The starting design is a nanobody, a single antibody domain with three binding loops, CDR1 to CDR3. Its target is a tautomerase family protein from Actinomycetes, and at the outset it has no reliably predicted position on that target. All structures here are computed, and every effect on binding is judged from those modelled complexes rather than measured.

Target sequence: MDVTVPEGGLSPRRKAGLVADVTELVLTAAGLTEAEGLRVWVLVHEQPEGTWGAAGNIVKFQELAALAQGQRGDA

Starting nanobody: QVQLVESGGGLVQSGDSLRLSCTASGRGASKFDIGWYRQAPGKRRELVADITRFGYIIYADSVKGRFTISRDNTKDTVYLQMNSLKPEDTAVYYCNADRALDNLDYWGKGTQVTVSS

Co-folded model of the target and the binder:
């Protein structure tokens, strides 16, 4: 699994937490247990400011932070 | 919702050891990454140690080799073993439960650790 995040925006704890969260999501979606966790690899790619595109537009990291806060709680 | 209760703080002398406990209660408590932060008067809160739900561990440089974090999921408890304590370790220690993608973040009330010279 490849996960792309804004460069410089995540502390070491936040990166470790992201890896843990994504691992859990993939195991659940694949019907795997934690005992099969080595089948799930999570690679974190840090993207420089000005290179993050969404819906055909460059999105600034300030805008990404606002979107993430507004979208918490969706199923 | 998750509730966190810290225990094990106190007054000790330089060179002593203490073990802090953080017990998490509530549905899904075992699904959180649990960390210890500390805050001394006039300073900002800083990460001391973290252990993820999968067992990956992070330490602050200032405590590496002296502090050990561990997790017992059968008791929903995270421990911080603090050895070779220094006066600089004096702070209120807070337990934090986190799930980054869900933007969920819970804090305990804290436990005072005071290290006299």

Residues are numbered sequentially along each chain, without an antibody numbering scheme. Each step alters the parent, meaning the best design so far, and is compared with it.

## Step 1: Positions 54 and 101

The predicted affinity conferred by p.Phe54Met in CDR2 and p.Leu101Val in CDR3 trails that of the parent. Both positions stay hydrophobic, but one trades a ring for a flexible chain and the other shortens. Neither design can be placed with confidence, so contacts cannot explain the difference.

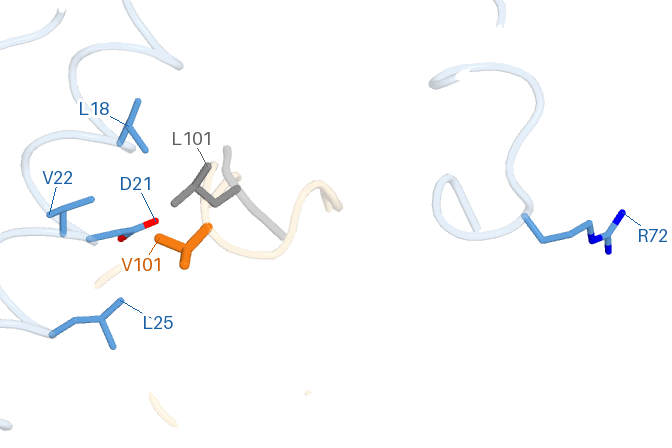
Binder p.Leu101Val with target Leu18, Asp21 and Val22, showing the old side chain in gray, the new in orange and the target's residues in blue. Each close-up shows one of several predicted models, with close polar atoms joined by dashes; the description keeps to bonds found in a majority of the models.

## Step 2: An acid at position 101

The substitution p.Leu101Asp is a predicted loss for binding. It puts a negative charge where CDR3 had a hydrocarbon side chain. Burying a charge is generally costly, but the pose is too uncertain to tell whether that happens here.

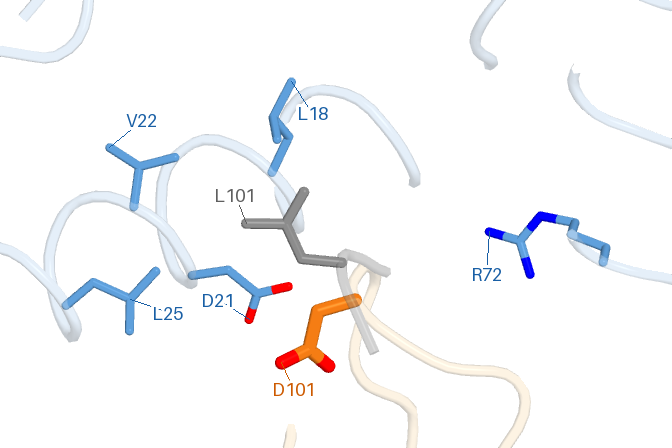
Binder p.Leu101Asp with target Leu18, Asp21, Val22 and Leu25.

## Step 3: Positions 58 and 99

Together, p.Ile58Val and p.Arg99Gly make modelled binding weaker. The first trims a carbon from CDR2, while the second removes a positive side chain from CDR3 and frees its backbone. There is still no dependable interface to interpret, and the starting design remains the parent.

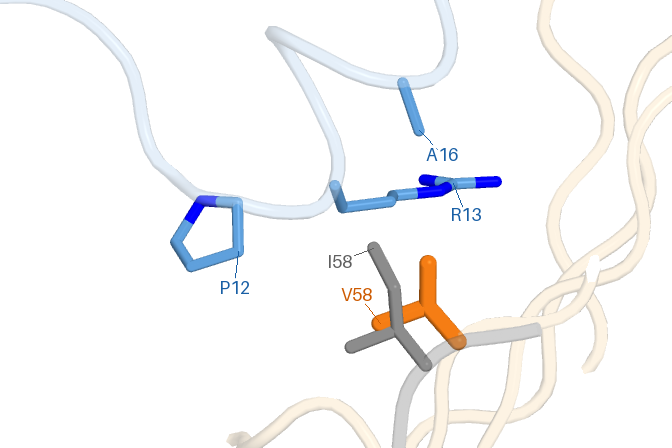
Binder p.Ile58Val with target Pro12, Arg13 and Ala16.

## Step 4: Positions 35 and 54

With p.Gly35Asn and p.Phe54Ile, computed affinity falls short of the parent's. CDR1 acquires a polar side chain, and the CDR2 ring gives way to a branched aliphatic group. The placement stays unresolved, and the two effects cannot be separated.

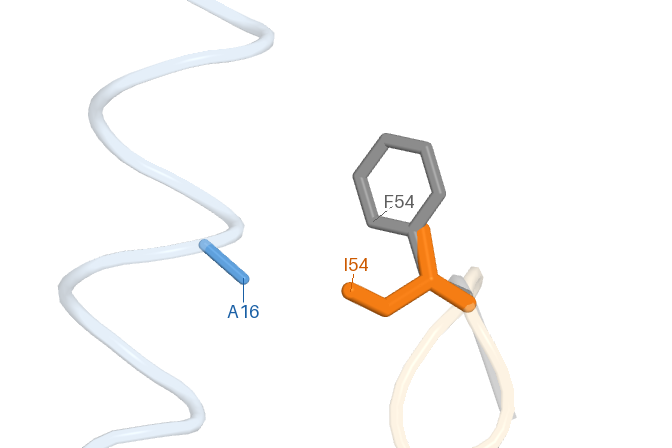
Binder p.Phe54Ile with target Ala16, the old binder laid onto the new pose.

## Step 5: Serine at position 50

The CDR2 substitution p.Asp50Ser is a predicted gain for binding. The nanobody now takes up a credible pose, with its Ser50 against Arg13 in a helical part of the target. Charge alone would suggest keeping an aspartate near an arginine, but a small, neutral serine may fit better and cost less to strip of water. Ser50 is carried forward.

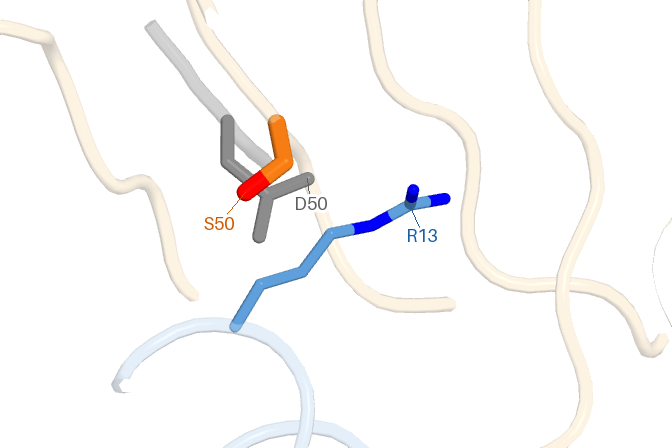
Binder p.Asp50Ser with target Arg13.

## Step 6: An amide at position 98

In CDR3, p.Asp98Asn makes predicted binding essentially no different. The parent's Asp98 forms a salt bridge with target Arg14, whereas the similarly sized, uncharged asparagine only grazes target Arg13 and Arg14. The bridge apparently brings little net benefit, as is common when water competes for both charges. The parent stays.

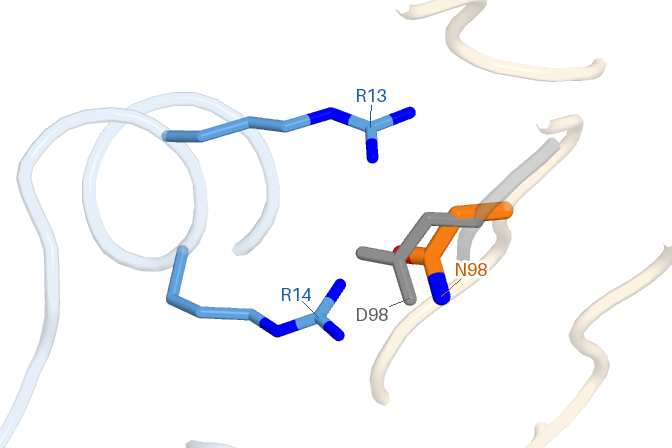
Binder p.Asp98Asn with target Arg13 and Arg14.

## Step 7: Histidine at position 54

The expected affinity with p.Phe54His trails that of the parent. Binder Phe54 lies across Ala20, Thr23, Glu24 and Leu27 on the target's helical surface and reaches Glu34 in a target loop. With histidine, the pose becomes uncertain again. A smaller, more polar ring probably covers the nonpolar parts of this patch less well.

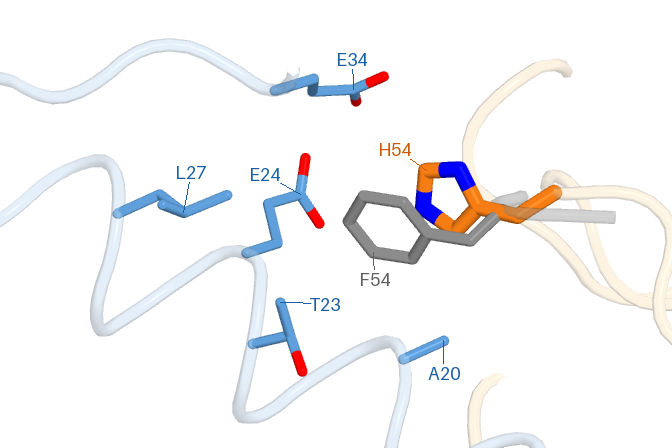
Binder p.Phe54His with target Ala20, Thr23, Glu24, Leu27 and Glu34.

## Step 8: Positions 35 and 96

The pair p.Gly35Ser and p.Asn96Val is a loss for modelled binding. In the parent, Gly35 just brushes target Arg13, while CDR3's Asn96 hydrogen-bonds to that arginine, partly through backbone atoms. The variant has no trustworthy pose. Valine's side chain cannot hydrogen-bond, and serine may crowd the arginine, so either could be responsible.

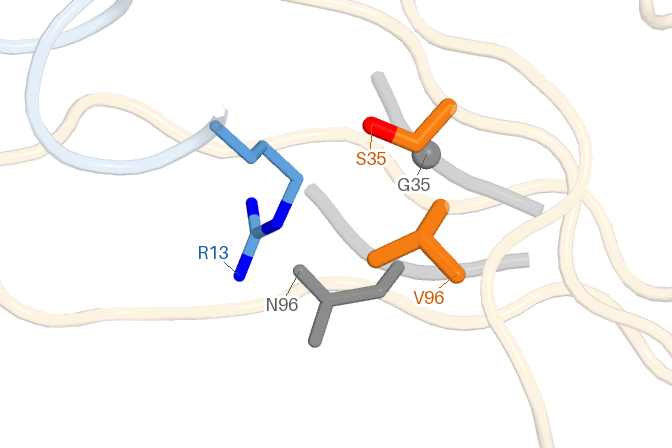
Binder p.Asn96Val and p.Gly35Ser with target Arg13.

## Step 9: Histidine at position 101

The substitution p.Leu101His leaves computed binding about the same. Like leucine, histidine rests on target Asp21 and makes a backbone hydrogen bond to it, but it gives up the contact with target Leu18. A close approach between two negative charges, binder Asp33 and target Asp21, also disappears. These changes may offset each other, and Leu101 is retained.

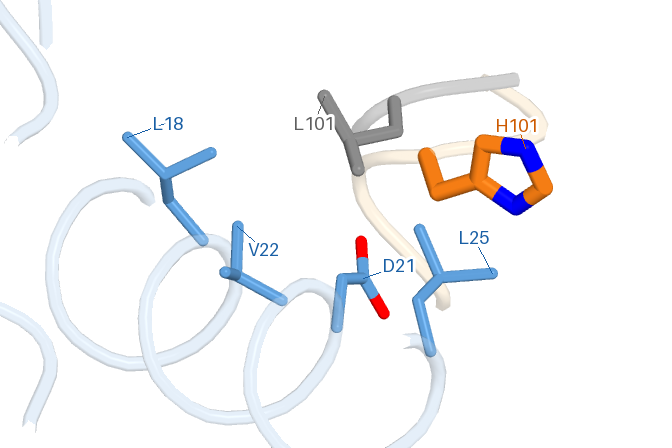
Binder p.Leu101His with target Leu18, Asp21, Val22 and Leu25.

## Step 10: Proline at position 100

The predicted affinity conferred by p.Ala100Pro exceeds that of the parent. Binder Ala100 touches target Gly17 and makes backbone hydrogen bonds to target Arg14 and Asp21. Proline gives up those bonds and lies against both Arg14 and Gly17.

Glycine leaves an open spot on a helix, which proline's ring may fill while stiffening CDR3. Binder Asp33 also no longer sits close to target Asp21, although the same relief came without a net gain in step 9. Pro100 joins Ser50 in the parent.

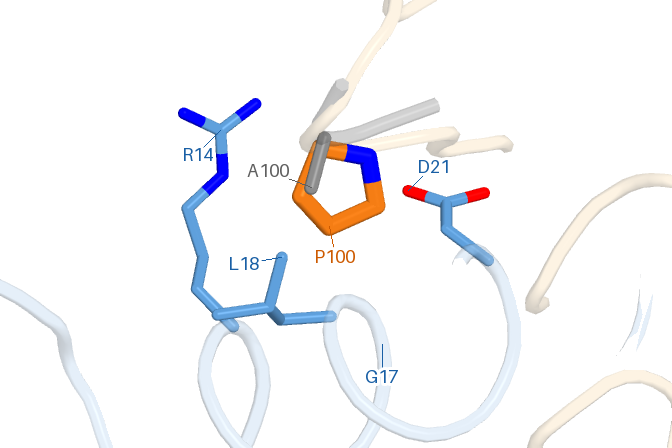
Binder p.Ala100Pro with target Arg14, Gly17, Leu18 and Asp21.

## Step 11: Positions 54 and 56

Combining p.Phe54Leu with p.Tyr56Arg makes predicted binding far weaker. The parent's Phe54 covers the patch around target Ala20, and its Tyr56 leans on target Ala16. Without these CDR2 rings, the nanobody cannot be placed reliably. Lost packing is a plausible cause, as is the new positive charge, but neither substitution is tested alone.

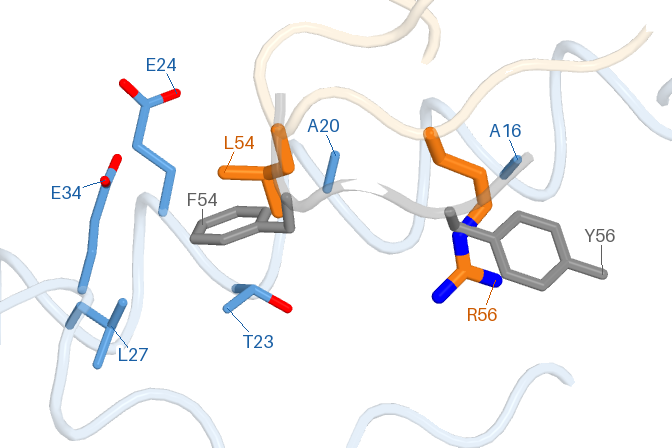
Binder p.Phe54Leu and p.Tyr56Arg with target Ala16, Ala20, Thr23, Glu24 and Leu27.

## Step 12: Positions 34 and 98

With p.Ile34Met and p.Asp98Thr, modelled affinity is below the parent's. CDR1 position 34 hardly meets target Arg13 in either form, while threonine loses the packing and salt bridge that binder Asp98 makes with target Arg14. Binder Pro100 also leaves Arg14, and binder Asp33 and Asn96 lose their backbone hydrogen bonds to Arg13. Since the salt bridge seemed dispensable in step 6, these wider losses are the likelier explanation.

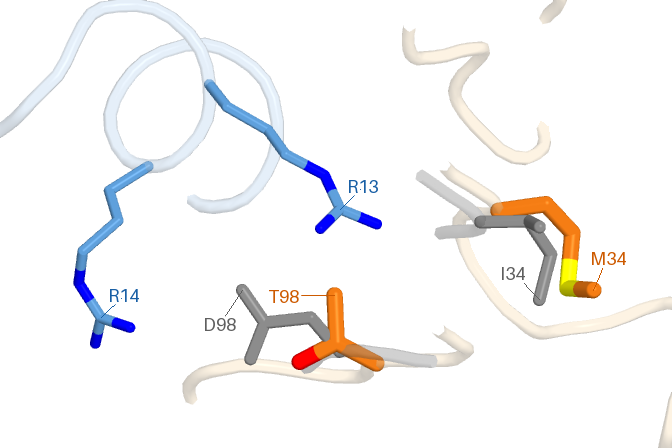
Binder p.Asp98Thr and p.Ile34Met with target Arg13 and Arg14.

## Step 13: A ring at position 34

On its own, p.Ile34Phe is a computed loss for binding. Phenylalanine, like isoleucine, makes only glancing contact with target Arg13, yet binder Asp33 and Asn96 again lose their backbone hydrogen bonds to it. Both replacements at position 34 share this pattern, suggesting that isoleucine's shape helps hold the neighbouring binder residues in place.

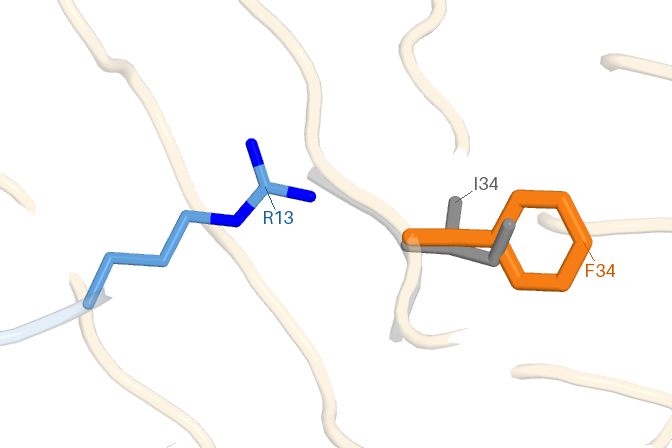
Binder p.Ile34Phe with target Arg13.

## Step 14: Positions 54 and 98

Together, p.Phe54His and p.Asp98Tyr are expected to make binding weaker. Binder His54 touches target Ala20 and hydrogen-bonds to target Glu34, but no longer covers the target's Thr23, Glu24 and Leu27. Binder Tyr98 lies against target Arg13 and Arg14 without a salt bridge, and binder Pro100 exchanges contact with Arg14 for target Asp21. Step 7 points to histidine as a liability, leaving tyrosine's own effect unknown.

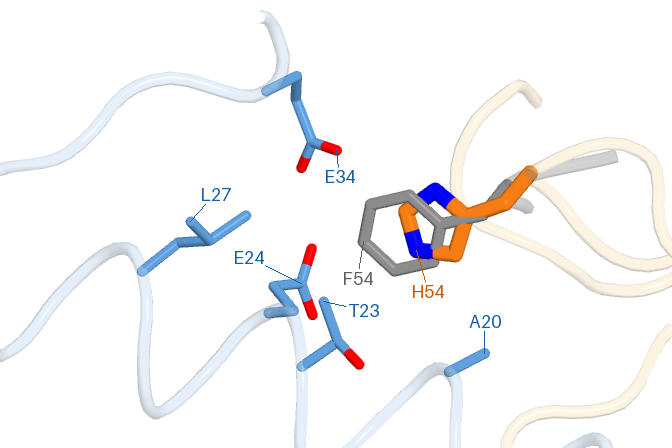
Binder p.Phe54His with target Ala20, Thr23, Glu24, Leu27 and Glu34.

## Step 15: Positions 98 and 102

The computed affinity conferred by p.Asp98Leu and p.Asp102Tyr exceeds the parent's. Binder Leu98 trades the salt bridge to target Arg14 for packing against both Arg13 and Arg14, whose long carbon stems can accommodate a hydrophobic neighbour. Binder Tyr102 reaches target Asp21, where the aspartate had no lasting contact.

Elsewhere, binder Lys31 gains packing and a salt bridge with target Glu24, and binder Asp33 settles against target Arg13. Binder Arg53 lets go of target Ala20 and Asp21, losing a salt bridge to the latter. Broader packing and less negative charge near the target's acids may both help, though credit cannot be divided. Both substitutions are carried forward.

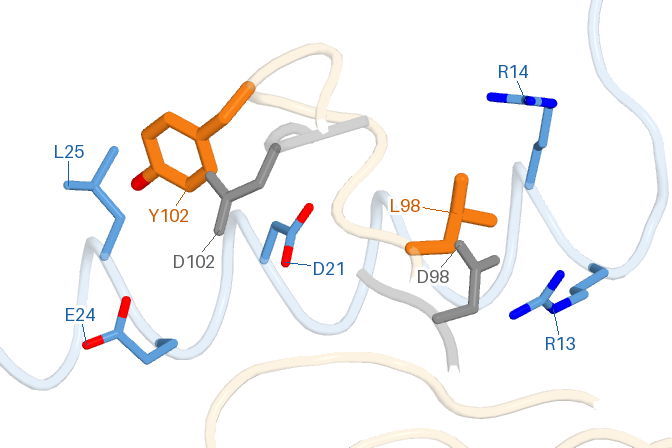
Binder p.Asp98Leu and p.Asp102Tyr with target Arg13, Arg14, Asp21 and Glu24.

## Step 16: Methionine at position 54

The substitution p.Phe54Met is a predicted loss for binding. Methionine keeps contact with target Ala20, Thr23 and Glu24 but misses Leu27 and Glu34. Binder Asp33 loses its packing and salt bridge with target Arg13 and approaches the like-charged target Asp21. Target Glu24 gains a salt bridge with binder Arg53 but loses packing from binder Lys31. Hydrophobicity alone seems insufficient at position 54, where a broad, rigid ring probably steadies the wider interface.

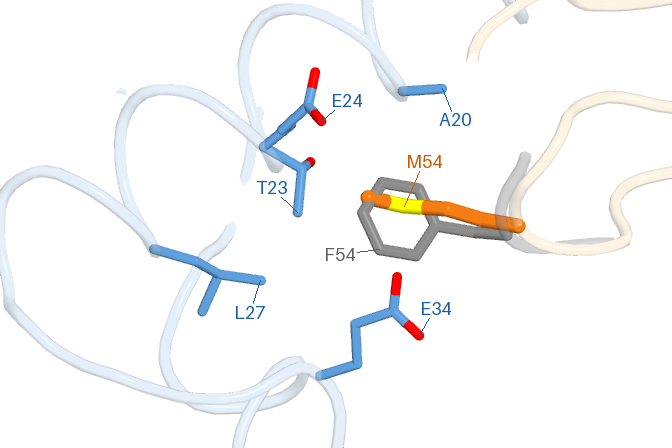
Binder p.Phe54Met with target Ala20, Thr23, Glu24, Leu27 and Glu34.

## Step 17: An amide at position 101

Introducing p.Leu101Asn makes modelled binding weaker. In this parent, Leu101 touches target Leu18, Asp21 and Val22, whereas asparagine keeps only the packing and backbone hydrogen bond with Asp21. Binder Asp33 loses its packing and salt bridge with target Arg13, and binder Thr52 leaves target Ala20, although binder Arg53 pairs with target Glu24. Histidine's tolerance in an earlier parent suggests that sufficient bulk matters here, which asparagine, aspartate and valine may lack.

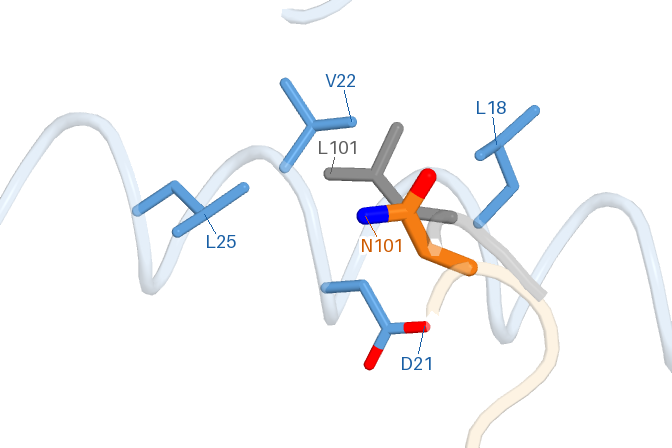
Binder p.Leu101Asn with target Leu18, Asp21, Val22 and Leu25.

## Step 18: Positions 54 and 106

The predicted affinity with p.Phe54Asn and p.Tyr106Arg trails that of the parent. Of the patch that phenylalanine covers, asparagine merely skims target Ala20. CDR3 position 106 has no persistent target contact before or after. Binder Asp33 and Thr52 suffer the same losses as in step 17, while binder Arg53 returns to target Ala20 and Asp21. The missing Phe54 ring is the likelier cause, but an indirect effect of binder Arg106 cannot be excluded.

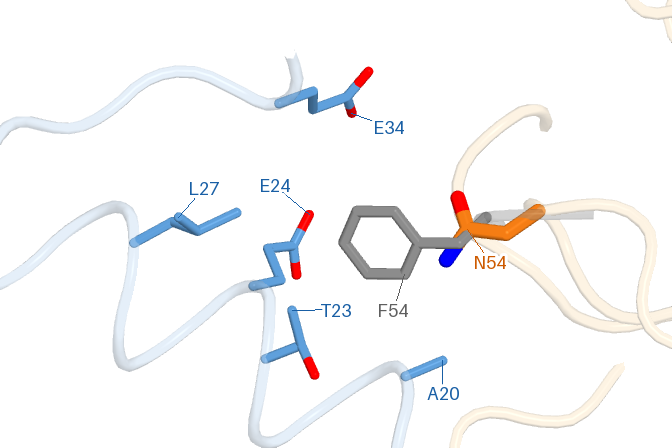
Binder p.Phe54Asn with target Ala20, Thr23, Glu24, Leu27 and Glu34.

## Step 19: Positions 53 and 98

The pair p.Arg53Ser and p.Leu98Ile is a computed gain for binding. In CDR2, Arg53 lies against target Glu24 and forms a salt bridge with target Glu34, whereas serine scarcely reaches target Ala20. Binder Ile98 touches target Arg13 and Arg14 as leucine does, and binder Thr52 loses contact with Ala20. These contacts do not explain the gain. Both substitutions are kept.

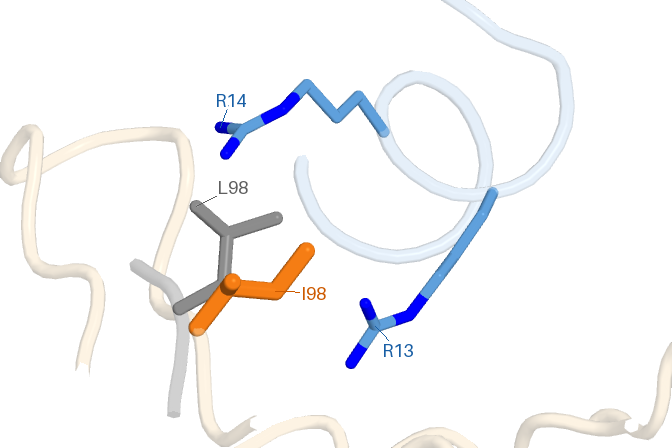
Binder p.Leu98Ile with target Arg13 and Arg14.

## The resulting design

The best design comes from step 19 and differs from the start by p.Asp50Ser, p.Arg53Ser, p.Asp98Ile, p.Ala100Pro and p.Asp102Tyr. Its predicted binding is far better than the starting design's, with moderate confidence in the modelled interface.

Final nanobody: QVQLVESGGGLVQSGDSLRLSCTASGRGASKFDIGWYRQAPGKRRELVASITSFGYIIYADSVKGRFTISRDNTKDTVYLQMNSLKPEDTAVYYCNAIRPLYNLDYWGKGTQVTVSS

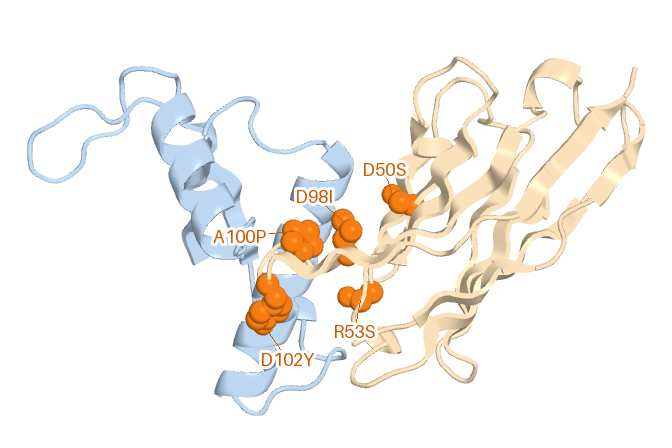
The final complex, with the target in pale blue, the binder in pale orange and side chains that differ from the start as orange spheres.

## What this target wants

The predictions favor a binder that surrounds target Arg13. Binder Asp33 supplies a salt bridge, Asn96 and framework Tyr37 supply hydrogen bonds, and Leu47, Ile58 and a small, neutral Ser50 provide packing. A branched hydrophobic residue at binder position 98 lies against target Arg13 and Arg14, while binder Asp105 meets the charge of Arg14.

Further along the helical surface, they favor proline at binder position 100 over target Gly17, a bulky residue such as leucine at 101 against target Leu18 and Val22, and phenylalanine at 54 across the patch from target Ala20 to Leu27. Binder Thr52 and Tyr56 cover target Ala16, and binder Tyr102 rests on target Asp21. Positive side chains answer the target's acids, with binder Lys31 pairing with Glu24 and binder Arg99 with both Asp21 and Glu24.

The predictions disfavor smaller, more polar or more flexible replacements for binder Phe54, short polar residues at binder position 101, and changes around binder Ile34, Gly35 and Asn96 that disturb the hydrogen bonds to target Arg13.